Reading an arginine-rich surface: a helical minibinder on a Funneliformis protein

The patch of target that our binder covers is mostly helical, and it mixes greasy side chains with a striking number of arginines. The target is 13461_t:CDS:1, from Funneliformis, and the stretch used here may be one domain of it. The binder is an 88-residue helical minibinder. Every structure and outcome I describe is computed: a structure prediction model judges how each sequence change affects the interface, and nothing has been measured.

Target sequence: MARRQDIQYILTNIDIDAVQNLPFNNDAQSVAAFARNRRIQRIITGRSLMERNVKREVTRILRSQNRYLTSIITLRLWRNCPNLRRQEFIRLAHAANSINRAMLPPRTMGFGNLMVSINIPQETRTEFESNLFHGVEF
Starting binder: SEEEEKANLELLENLSFKEQLRLIVMAIKDNDAKMLLLVISYIAEKEDGEIREFFEKVRKKLKSKKTDKEIIAVGREAMKEFYKKFLQ

Backbone model:
């Protein structure tokens, strides 16, 4: 690594419009199909869709990949994303999950068992906990 | 690798405590025992008070285990305890 990875350097050089772009032209069928083809068995979240955009940008800026750095940059950019745009990502994710859930056998619809490794009840979550543990259910 | 560990330590220096907890959760999910131990050790060294005491205890438990699977299991239970005690 020729230079120190610097979160501020990445945030300064990142293209915010690229990050906030809804993937696959906001087409839930395409998002759902992409997740199935990538062997993704976890719930798709709005933030995870933005993370795909962030990964491309971080890779472009640094010419390398670091999944932990990408996750942190995504978290910071997600928090600062306008609420209307966040809701668009969330709605796209929900639509894609509904498509994929309709294809699953009933037993796999018991997501609680798939997510017990860090089992935080959703109704007891604060805003802090929701931002921290949102990706765990992935 | 030593270069990857150095890069991850530099990352941790630039993260808030909440972001460091995010990395712990991510390492557990990904079964990355090396990263899990790295972040917990960092928190145990840099924090004070109840947070330091908690993570020093966790670090000791993690270091007593011989397999990655055991290390991840300890980390998972530790984060459940952390949530219960500090985040409710």
């Amino acid at each position: 690594m020729a230079r120190r990875q610097d979160i501020q350097y990445i945030l300064t050089n990142i293209d915010i419009d690229a990050v906030q772009n809804l993937p696959f032209n906001n087409d839930a069928q395409s998002v759902a199909a992409f997740a199935r083809n990538r062997r993704i068995q976890r719930i798709i979240t709005g933030r995870s869709l933005m993370e795909r955009n962030v990964k491309r940008e971080v890779t472009r800026i640094l010419r390398s990949q670091n999944r932990y750095l990408t996750s942190i940059i995504t978290l910071r950019l997600w928090r600062n994303c306008p609420n209307l745009r966040r809701q668009e990502f969330i709605r796209l994710a929900h639509a894609a999950n509904s498509i994929n859930r309709a294809m699953l056998p009933p037993r796999t619809m018991g997501f609680g068992n798939l997510m017990v490794s860090i089992n935080i009840p959703q109704e007891t979550r604060t805003e802090f906990e929701s931002n921290l543990f949102h990706g765990v259910e992935f | 690798s030593e270069e990857e560990e150095k890069a991850n330590l530099e990352l941790l220096e630039n993260l808030s405590f909440k972001e460091q907890l995010r990395l712990i959760v991510m390492a557990i999910k990904d079964n990355d025992a090396k990263m899990l131990l790295l972040v917990i050790s960092y928190i145990a060294e840099k924090e004070d008070g109840e947070i330091r005491e908690f993570f020093e205890k966790v670090r000791k438990k993690l270091k007593s285990k011989k397999t990655d699977k055991e290390i991840i299991a300890v980390g998972r239970e530790a984060m459940k305890e952390f949530y219960k005690k500090f985040l409710q």

In the starting model, the binder's L11, L15 and L23 cover a greasy strip of the target: I7, Y68, L69 and I72. M26 and M35 both rest on the target's Y68. Binder acids meet target arginines: E19 pairs with R76, while D30 and D32 pair with R67. Binder R22 and K29, however, sit near target R47 and R42, positive beside positive. Each step changes the best design so far, which I call the incumbent.

The first step is D32Y, in a binder loop. Once this mutation is considered, binding is expected to decrease sharply relative to the incumbent, which stays. D32 makes a salt bridge with target R67 and a hydrogen bond to Y68. The model finds no reliable placement for Y32, so its new contacts can't be read. A likely reason for the drop is that tyrosine has no negative charge to offer R67.

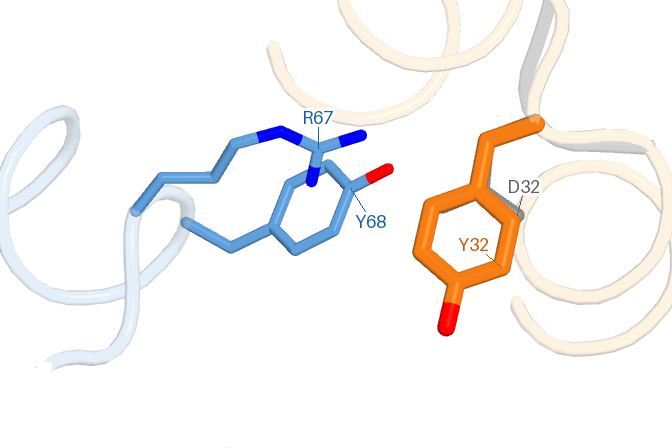
D32Y laid onto the earlier pose, with the old side chain gray, the new one orange, and target residues R67 and Y68 blue. Dashes in these pictures mark polar contacts in a single prediction; the discussion ignores those that don't recur across predictions.

Next come R22Y, A27I and D30Q, all on helix 2. If the binder undergoes these mutations together, its complex is predicted to form far less readily, and the incumbent stays. R22 hydrogen-bonds to target S71 but crowds R47, A27 only grazes Y68, and D30 pairs with R67. The variant's pose is too uncertain to show what replaces them. Losing D30's charge may contribute, but the three changes can't be separated.

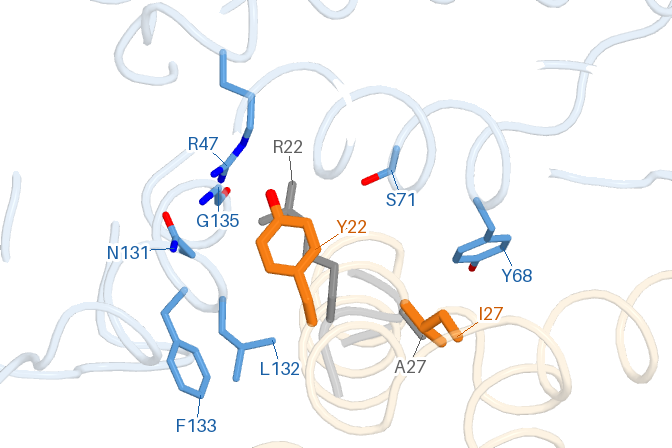
R22Y and A27I laid onto the earlier pose, near target residues R47, Y68, S71 and L132.

The next step is E13K, on helix 1. Provided it is present, the binder's hold on the target is predicted to tighten, and K13 is carried forward. Neither E13 nor K13 keeps a steady contact with the target. The one recorded gain is elsewhere, a hydrogen bond from binder N8 to target N66. The contacts don't really explain this improvement.

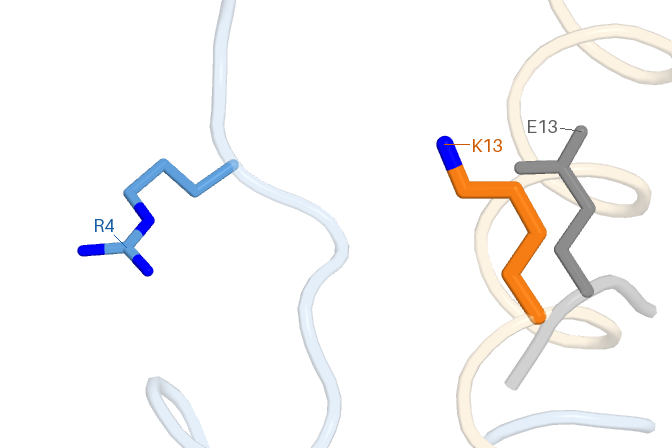
E13K, shown with target residue R4.

Now M35L, on helix 3. Predicted binding verdict for M35L in the binder: much worsened, so M35 stays. M35 packs against the target's Y68, whereas L35 has no dependable modelled position. Both side chains are greasy, so the loss of greasiness can't be the answer. Perhaps the longer, unbranched methionine simply suits this spot better.

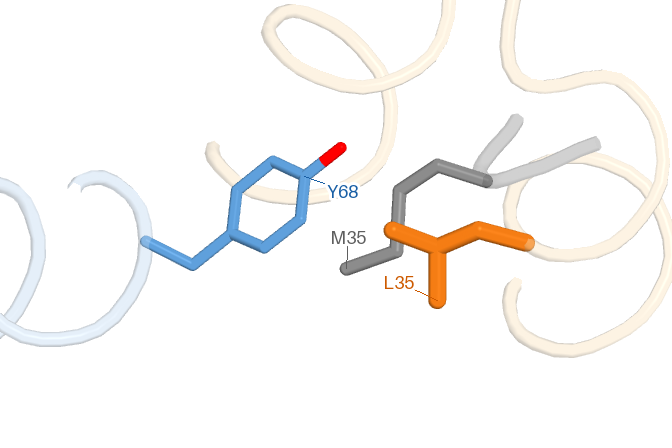
M35L, shown with target residue Y68.

V25I and M26V come as a pair on helix 2. Once both are in place, binding is expected to increase relative to the incumbent, and both are kept. I25 still packs on target F133 but no longer on L132. V26 keeps Y68, trades S71 for R67, and the whole pose shifts. A27 now packs on Y68 and L87 on F128, while N8 loses N66 and L11 loses Y68. The new greasy contacts may help, but neither mutation can claim the credit alone.

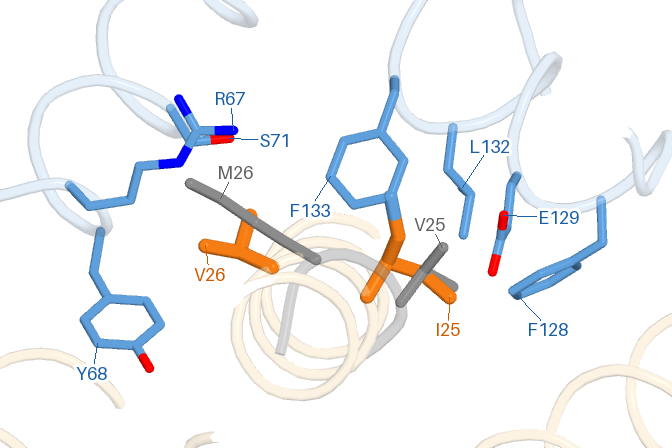
V25I and M26V, shown with target residues including R67, Y68, S71, L132 and F133.

The next step combines K18D, M35F and K46Y. If the binder undergoes all three, its complex is predicted to form far less readily, so none is kept. K18 touches nothing steadily, while D18 gains a salt bridge with target R79. F35 still packs on Y68, and position 46 has no steady contact before or after. On contacts alone this looks like a gain, so they don't explain the drop.

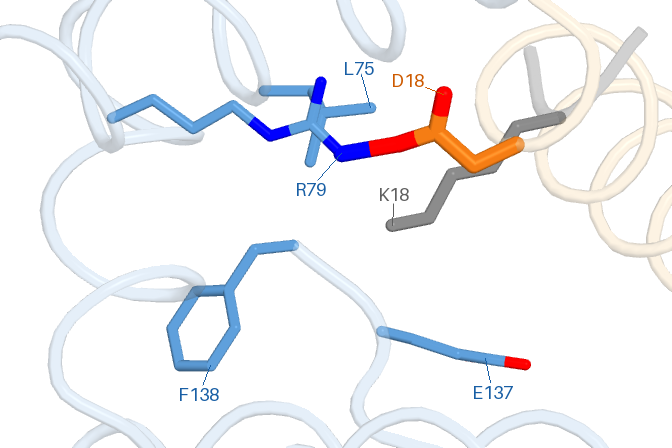
K18D, shown with target residues L75, R79, E137 and F138.

E10Y, E19Q and V26W follow. With these three present, the binder's hold on the target is predicted to loosen badly, and the incumbent stands. E10 lies only lightly against target R4. E19 packs on I72 and pairs with R76, and V26 packs on R67 and Y68. None of the replacements settles into a trustworthy pose. Glutamine can't supply the charge that E19 offers R76, which may be part of the cost.

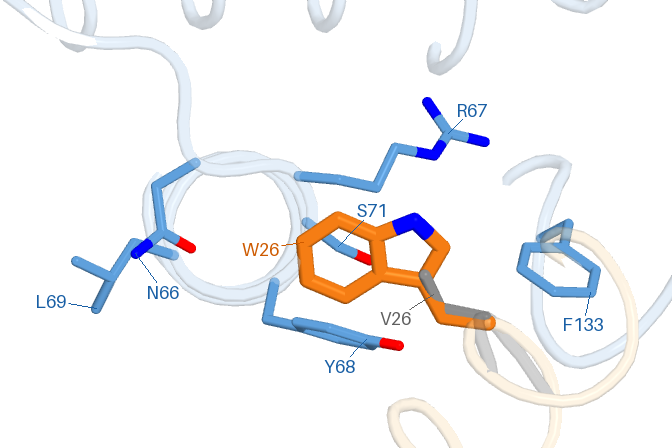
V26W laid onto the earlier pose, near target residues R67, Y68, L69 and S71.

M35F now appears alone. Predicted binding verdict for M35F in the binder: worsened, and M35 remains. F35 still packs on the target's Y68, so the aromatic partner isn't lost. The pose shifts, though: E19 gains packing on R76, and L87 gives up F128. That lost greasy contact may matter. The drop is milder than when M35F came with K18D and K46Y.

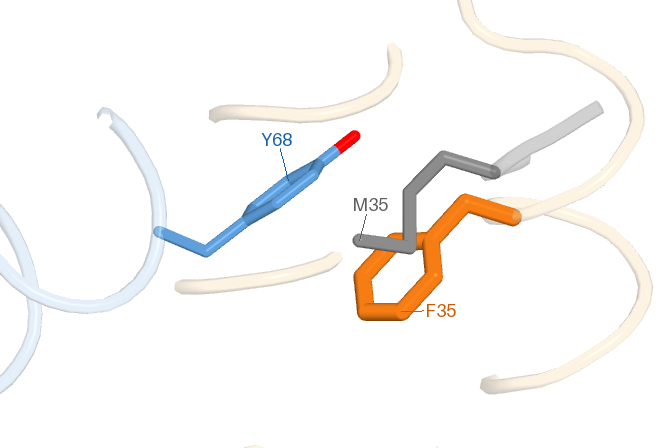
M35F, shown with target residue Y68.

Then E10M, K29Y and M35W. Once these mutations are considered together, binding is expected to decrease sharply relative to the incumbent, which is retained. M10 is as marginal against target R4 as E10 was. K29 sits near R42 and R67, like charges all; Y29 escapes that and packs on V136. W35 still packs on Y68, but the pose moves and A27 loses its own contact there. That loss may contribute, though the contacts leave the size of the drop unexplained.

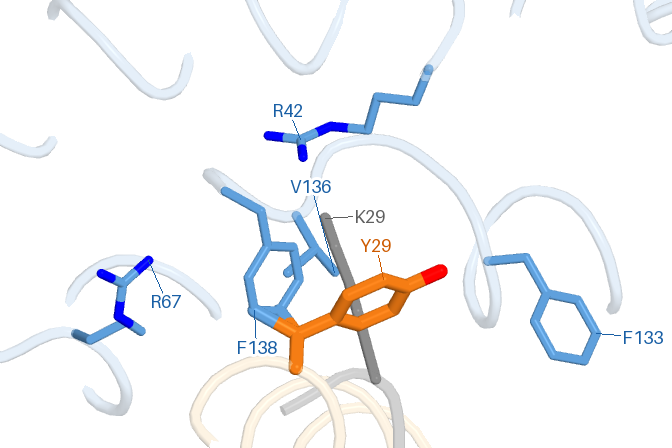
K29Y, shown with target residues R42, R67, F133, V136 and F138.

R22K and V26L are next. If the binder undergoes both, its complex is predicted to form less readily, and neither is adopted. R22's side chain hydrogen-bonds to target S71 and to the backbone of L132. K22 loses both bonds, still crowds R47, and packs on I72 and F133 instead. L26 keeps Y68 but drops R67, and L87 loses F128. The missing hydrogen bonds are a plausible cause.

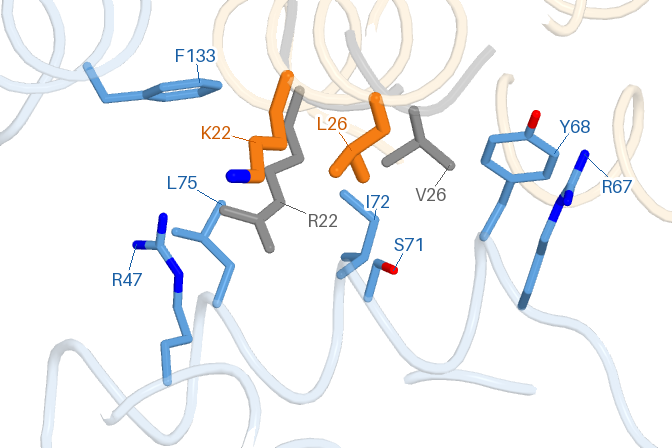
R22K and V26L, shown with target residues including R47, R67, Y68, S71 and F133.

Now F17L, R22F and K29N, again on helix 2. Provided all three are present, the binder's hold on the target is predicted to tighten, and all three are carried forward. Position 17 has no steady contact either way. F22 gives up R22's hydrogen bonds but packs on target R47, S71 and L75. N29 packs on R42, and its backbone hydrogen-bonds to that arginine. Removing two positive charges from beside arginines may help, although R22Y and K29Y also did so within groups that fared badly. What sits there instead, or what comes with it, must matter too.

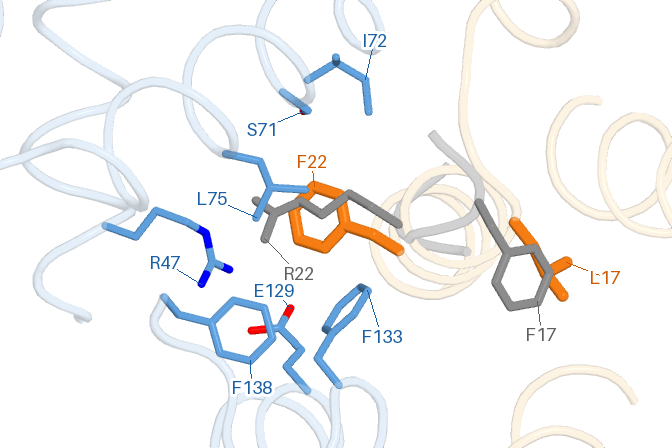
R22F and F17L, shown with target residues including R47, S71, I72 and L75.

L11D, M35I and M79W come together. Predicted binding verdict for this trio in the binder: much worsened, and the incumbent holds its place. L11 packs on target I7, Y68 and L69, and M35 packs on Y68; M79 has no steady contact. The variant's pose can't be trusted in detail. An aspartate placed among greasy neighbours is a likely problem, but the other two changes may share the blame.

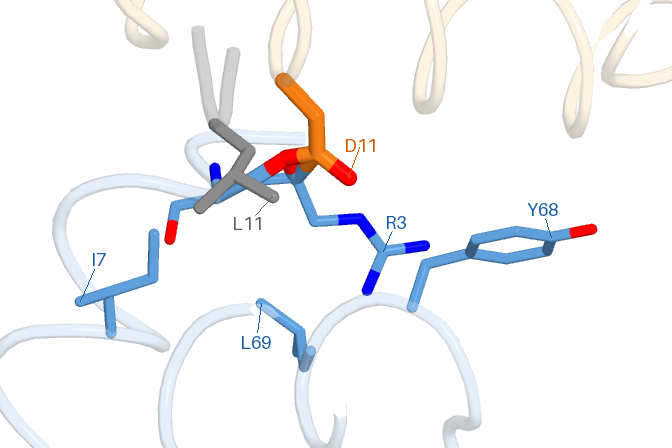
L11D, shown with target residues R3, I7, Y68 and L69.

The next pair is A27M and L87Y. Once they are considered, binding is expected to stay about level with the incumbent, which is kept. M27 still packs on target Y68, and Y87 still packs on L132. The only listed loss is N29's packing on R42. With the main greasy contacts preserved, a level result is unsurprising.

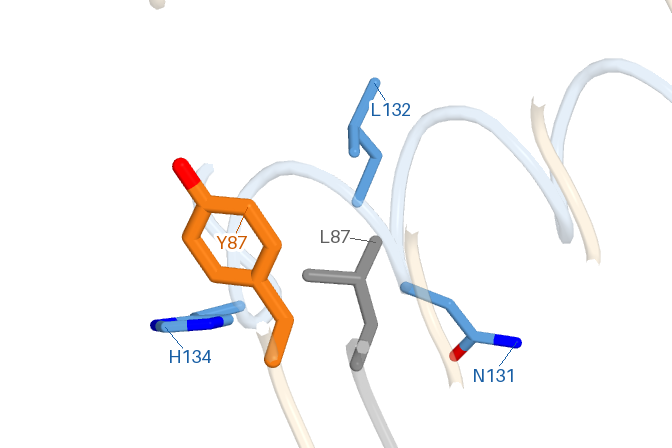
L87Y, shown with target residues N131, L132 and H134.

L15E and L87N follow. If the binder undergoes these mutations, its complex is predicted to form far less readily, so both leucines stay. E15 still packs on target I72 and even gains a salt bridge with R76. N87, by contrast, loses the contact with L132. Swapping a greasy side chain for a polar one there may be costly, but the pair doesn't isolate it.

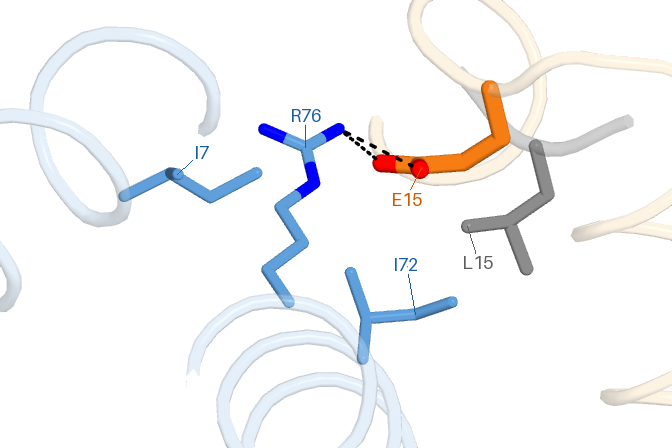
L15E, shown with target residues I7, I72 and R76.

Then E10F, V26E and F82D. Provided these are present, the binder's hold on the target is predicted to stay about the same, and the incumbent is unchanged. F10 trades packing on target R3 for a light touch on Q5 and D6. E26 keeps Y68, gains a salt bridge with R67 and a hydrogen bond to S71, but also sits near the target's E51, negative beside negative. Position 82 is quiet throughout. These charge effects may offset each other.

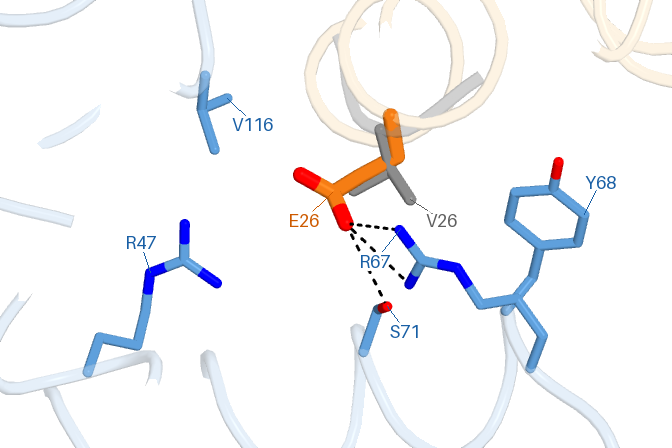
V26E, shown with target residues R47, R67, Y68, S71 and V116.

M35R arrives with L87I. Predicted binding verdict for the pair in the binder: much worsened, and neither is taken up. R35 still packs on target Y68 but brings its positive charge close to R67, a plausible penalty. I87 keeps L132. The pose shifts: N29 gains a hydrogen bond to E129, while E10 loses R3, N14 loses R4, and D32 loses its hydrogen bond to Y68.

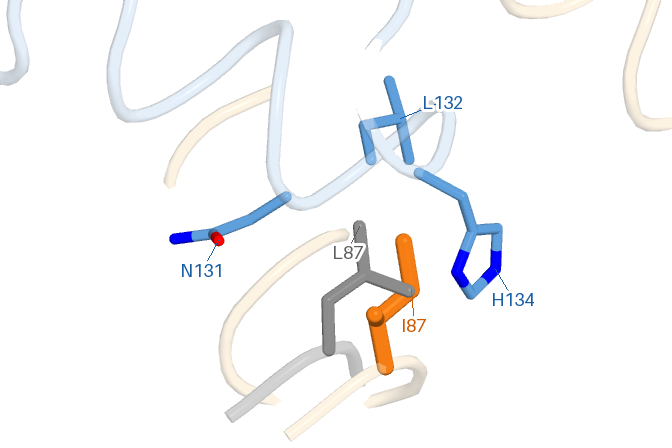
L87I, shown with target residues N131, L132 and H134.

E19R and A27E come next. Once both are considered, binding is expected to decrease sharply relative to the incumbent, which remains. E19 packs on target I72 and pairs with R76, while A27 packs on Y68. The model offers no firm pose for the replacements. R19 would set positive against positive where a salt bridge had been, a likely part of the trouble.

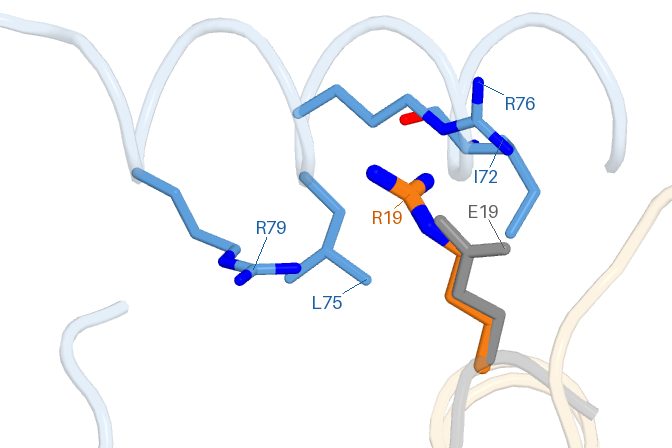
E19R laid onto the earlier pose, near target residues I72, L75, R76 and R79.

And then L21F with A27M. If the binder undergoes these mutations, its complex is predicted to form about as readily as the incumbent's, so there is no replacement. F21 extends L21's packing on target L132 to F128 and F138, and M27 keeps Y68. Yet E19 loses I72 and M35 loses Y68. Greasy contacts gained and lost may roughly cancel.

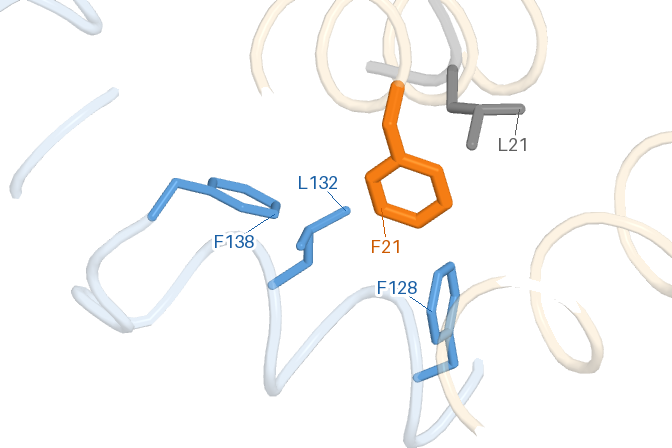
L21F, shown with target residues F128, L132 and F138.

The best design overall is therefore the incumbent from the F17L, R22F and K29N step, which also carries E13K, V25I and M26V. It is predicted to be far better than the start.

Final binder: SEEEEKANLELLKNLSLKEQLFLIIVAINDNDAKMLLLVISYIAEKEDGEIREFFEKVRKKLKSKKTDKEIIAVGREAMKEFYKKFLQ

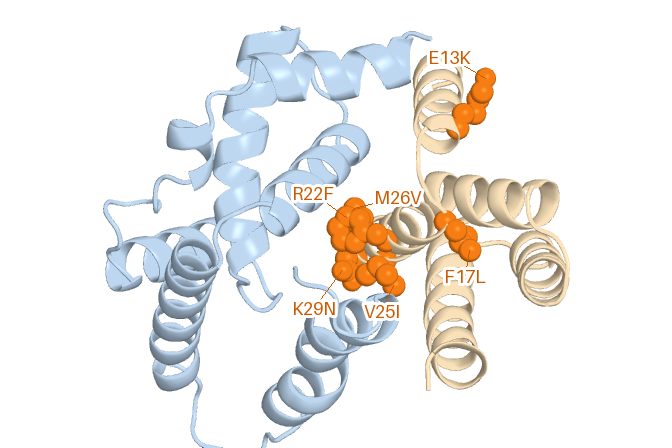
The whole final complex, target pale blue and binder pale orange, with side chains that differ from the start as orange spheres.

So what does this target want from a binder? The predictions favor a greasy core: L11 on the target's I7, Y68 and L69, L15 and L23 along I72, and L21 and L87 on L132. Position 87 tolerates tyrosine in one pair; asparagine, which loses the contact, appears in a much weaker one.

Around that core, the predictions favor acids facing arginines: E19 for R76 and D30 for R67, with D32 hydrogen-bonding to Y68. Every change at these three positions accompanies a large predicted loss, though only D32Y was tried alone.

M35 deserves particular care. Leucine and phenylalanine each weaken the prediction on their own, and every group that changes M35 does worse too. Contact with Y68 isn't enough by itself.

Near R47 and R42, F22 and N29 belong to the best design, but they arrived together, so their separate value is unknown. Position 26 favors a modest side chain such as valine. Glutamate held level in a group, while leucine and tryptophan came with losses. At 27, alanine and methionine look interchangeable. What the predictions advise against is added positive charge facing the arginines, and polar groups pushed into the greasy strip.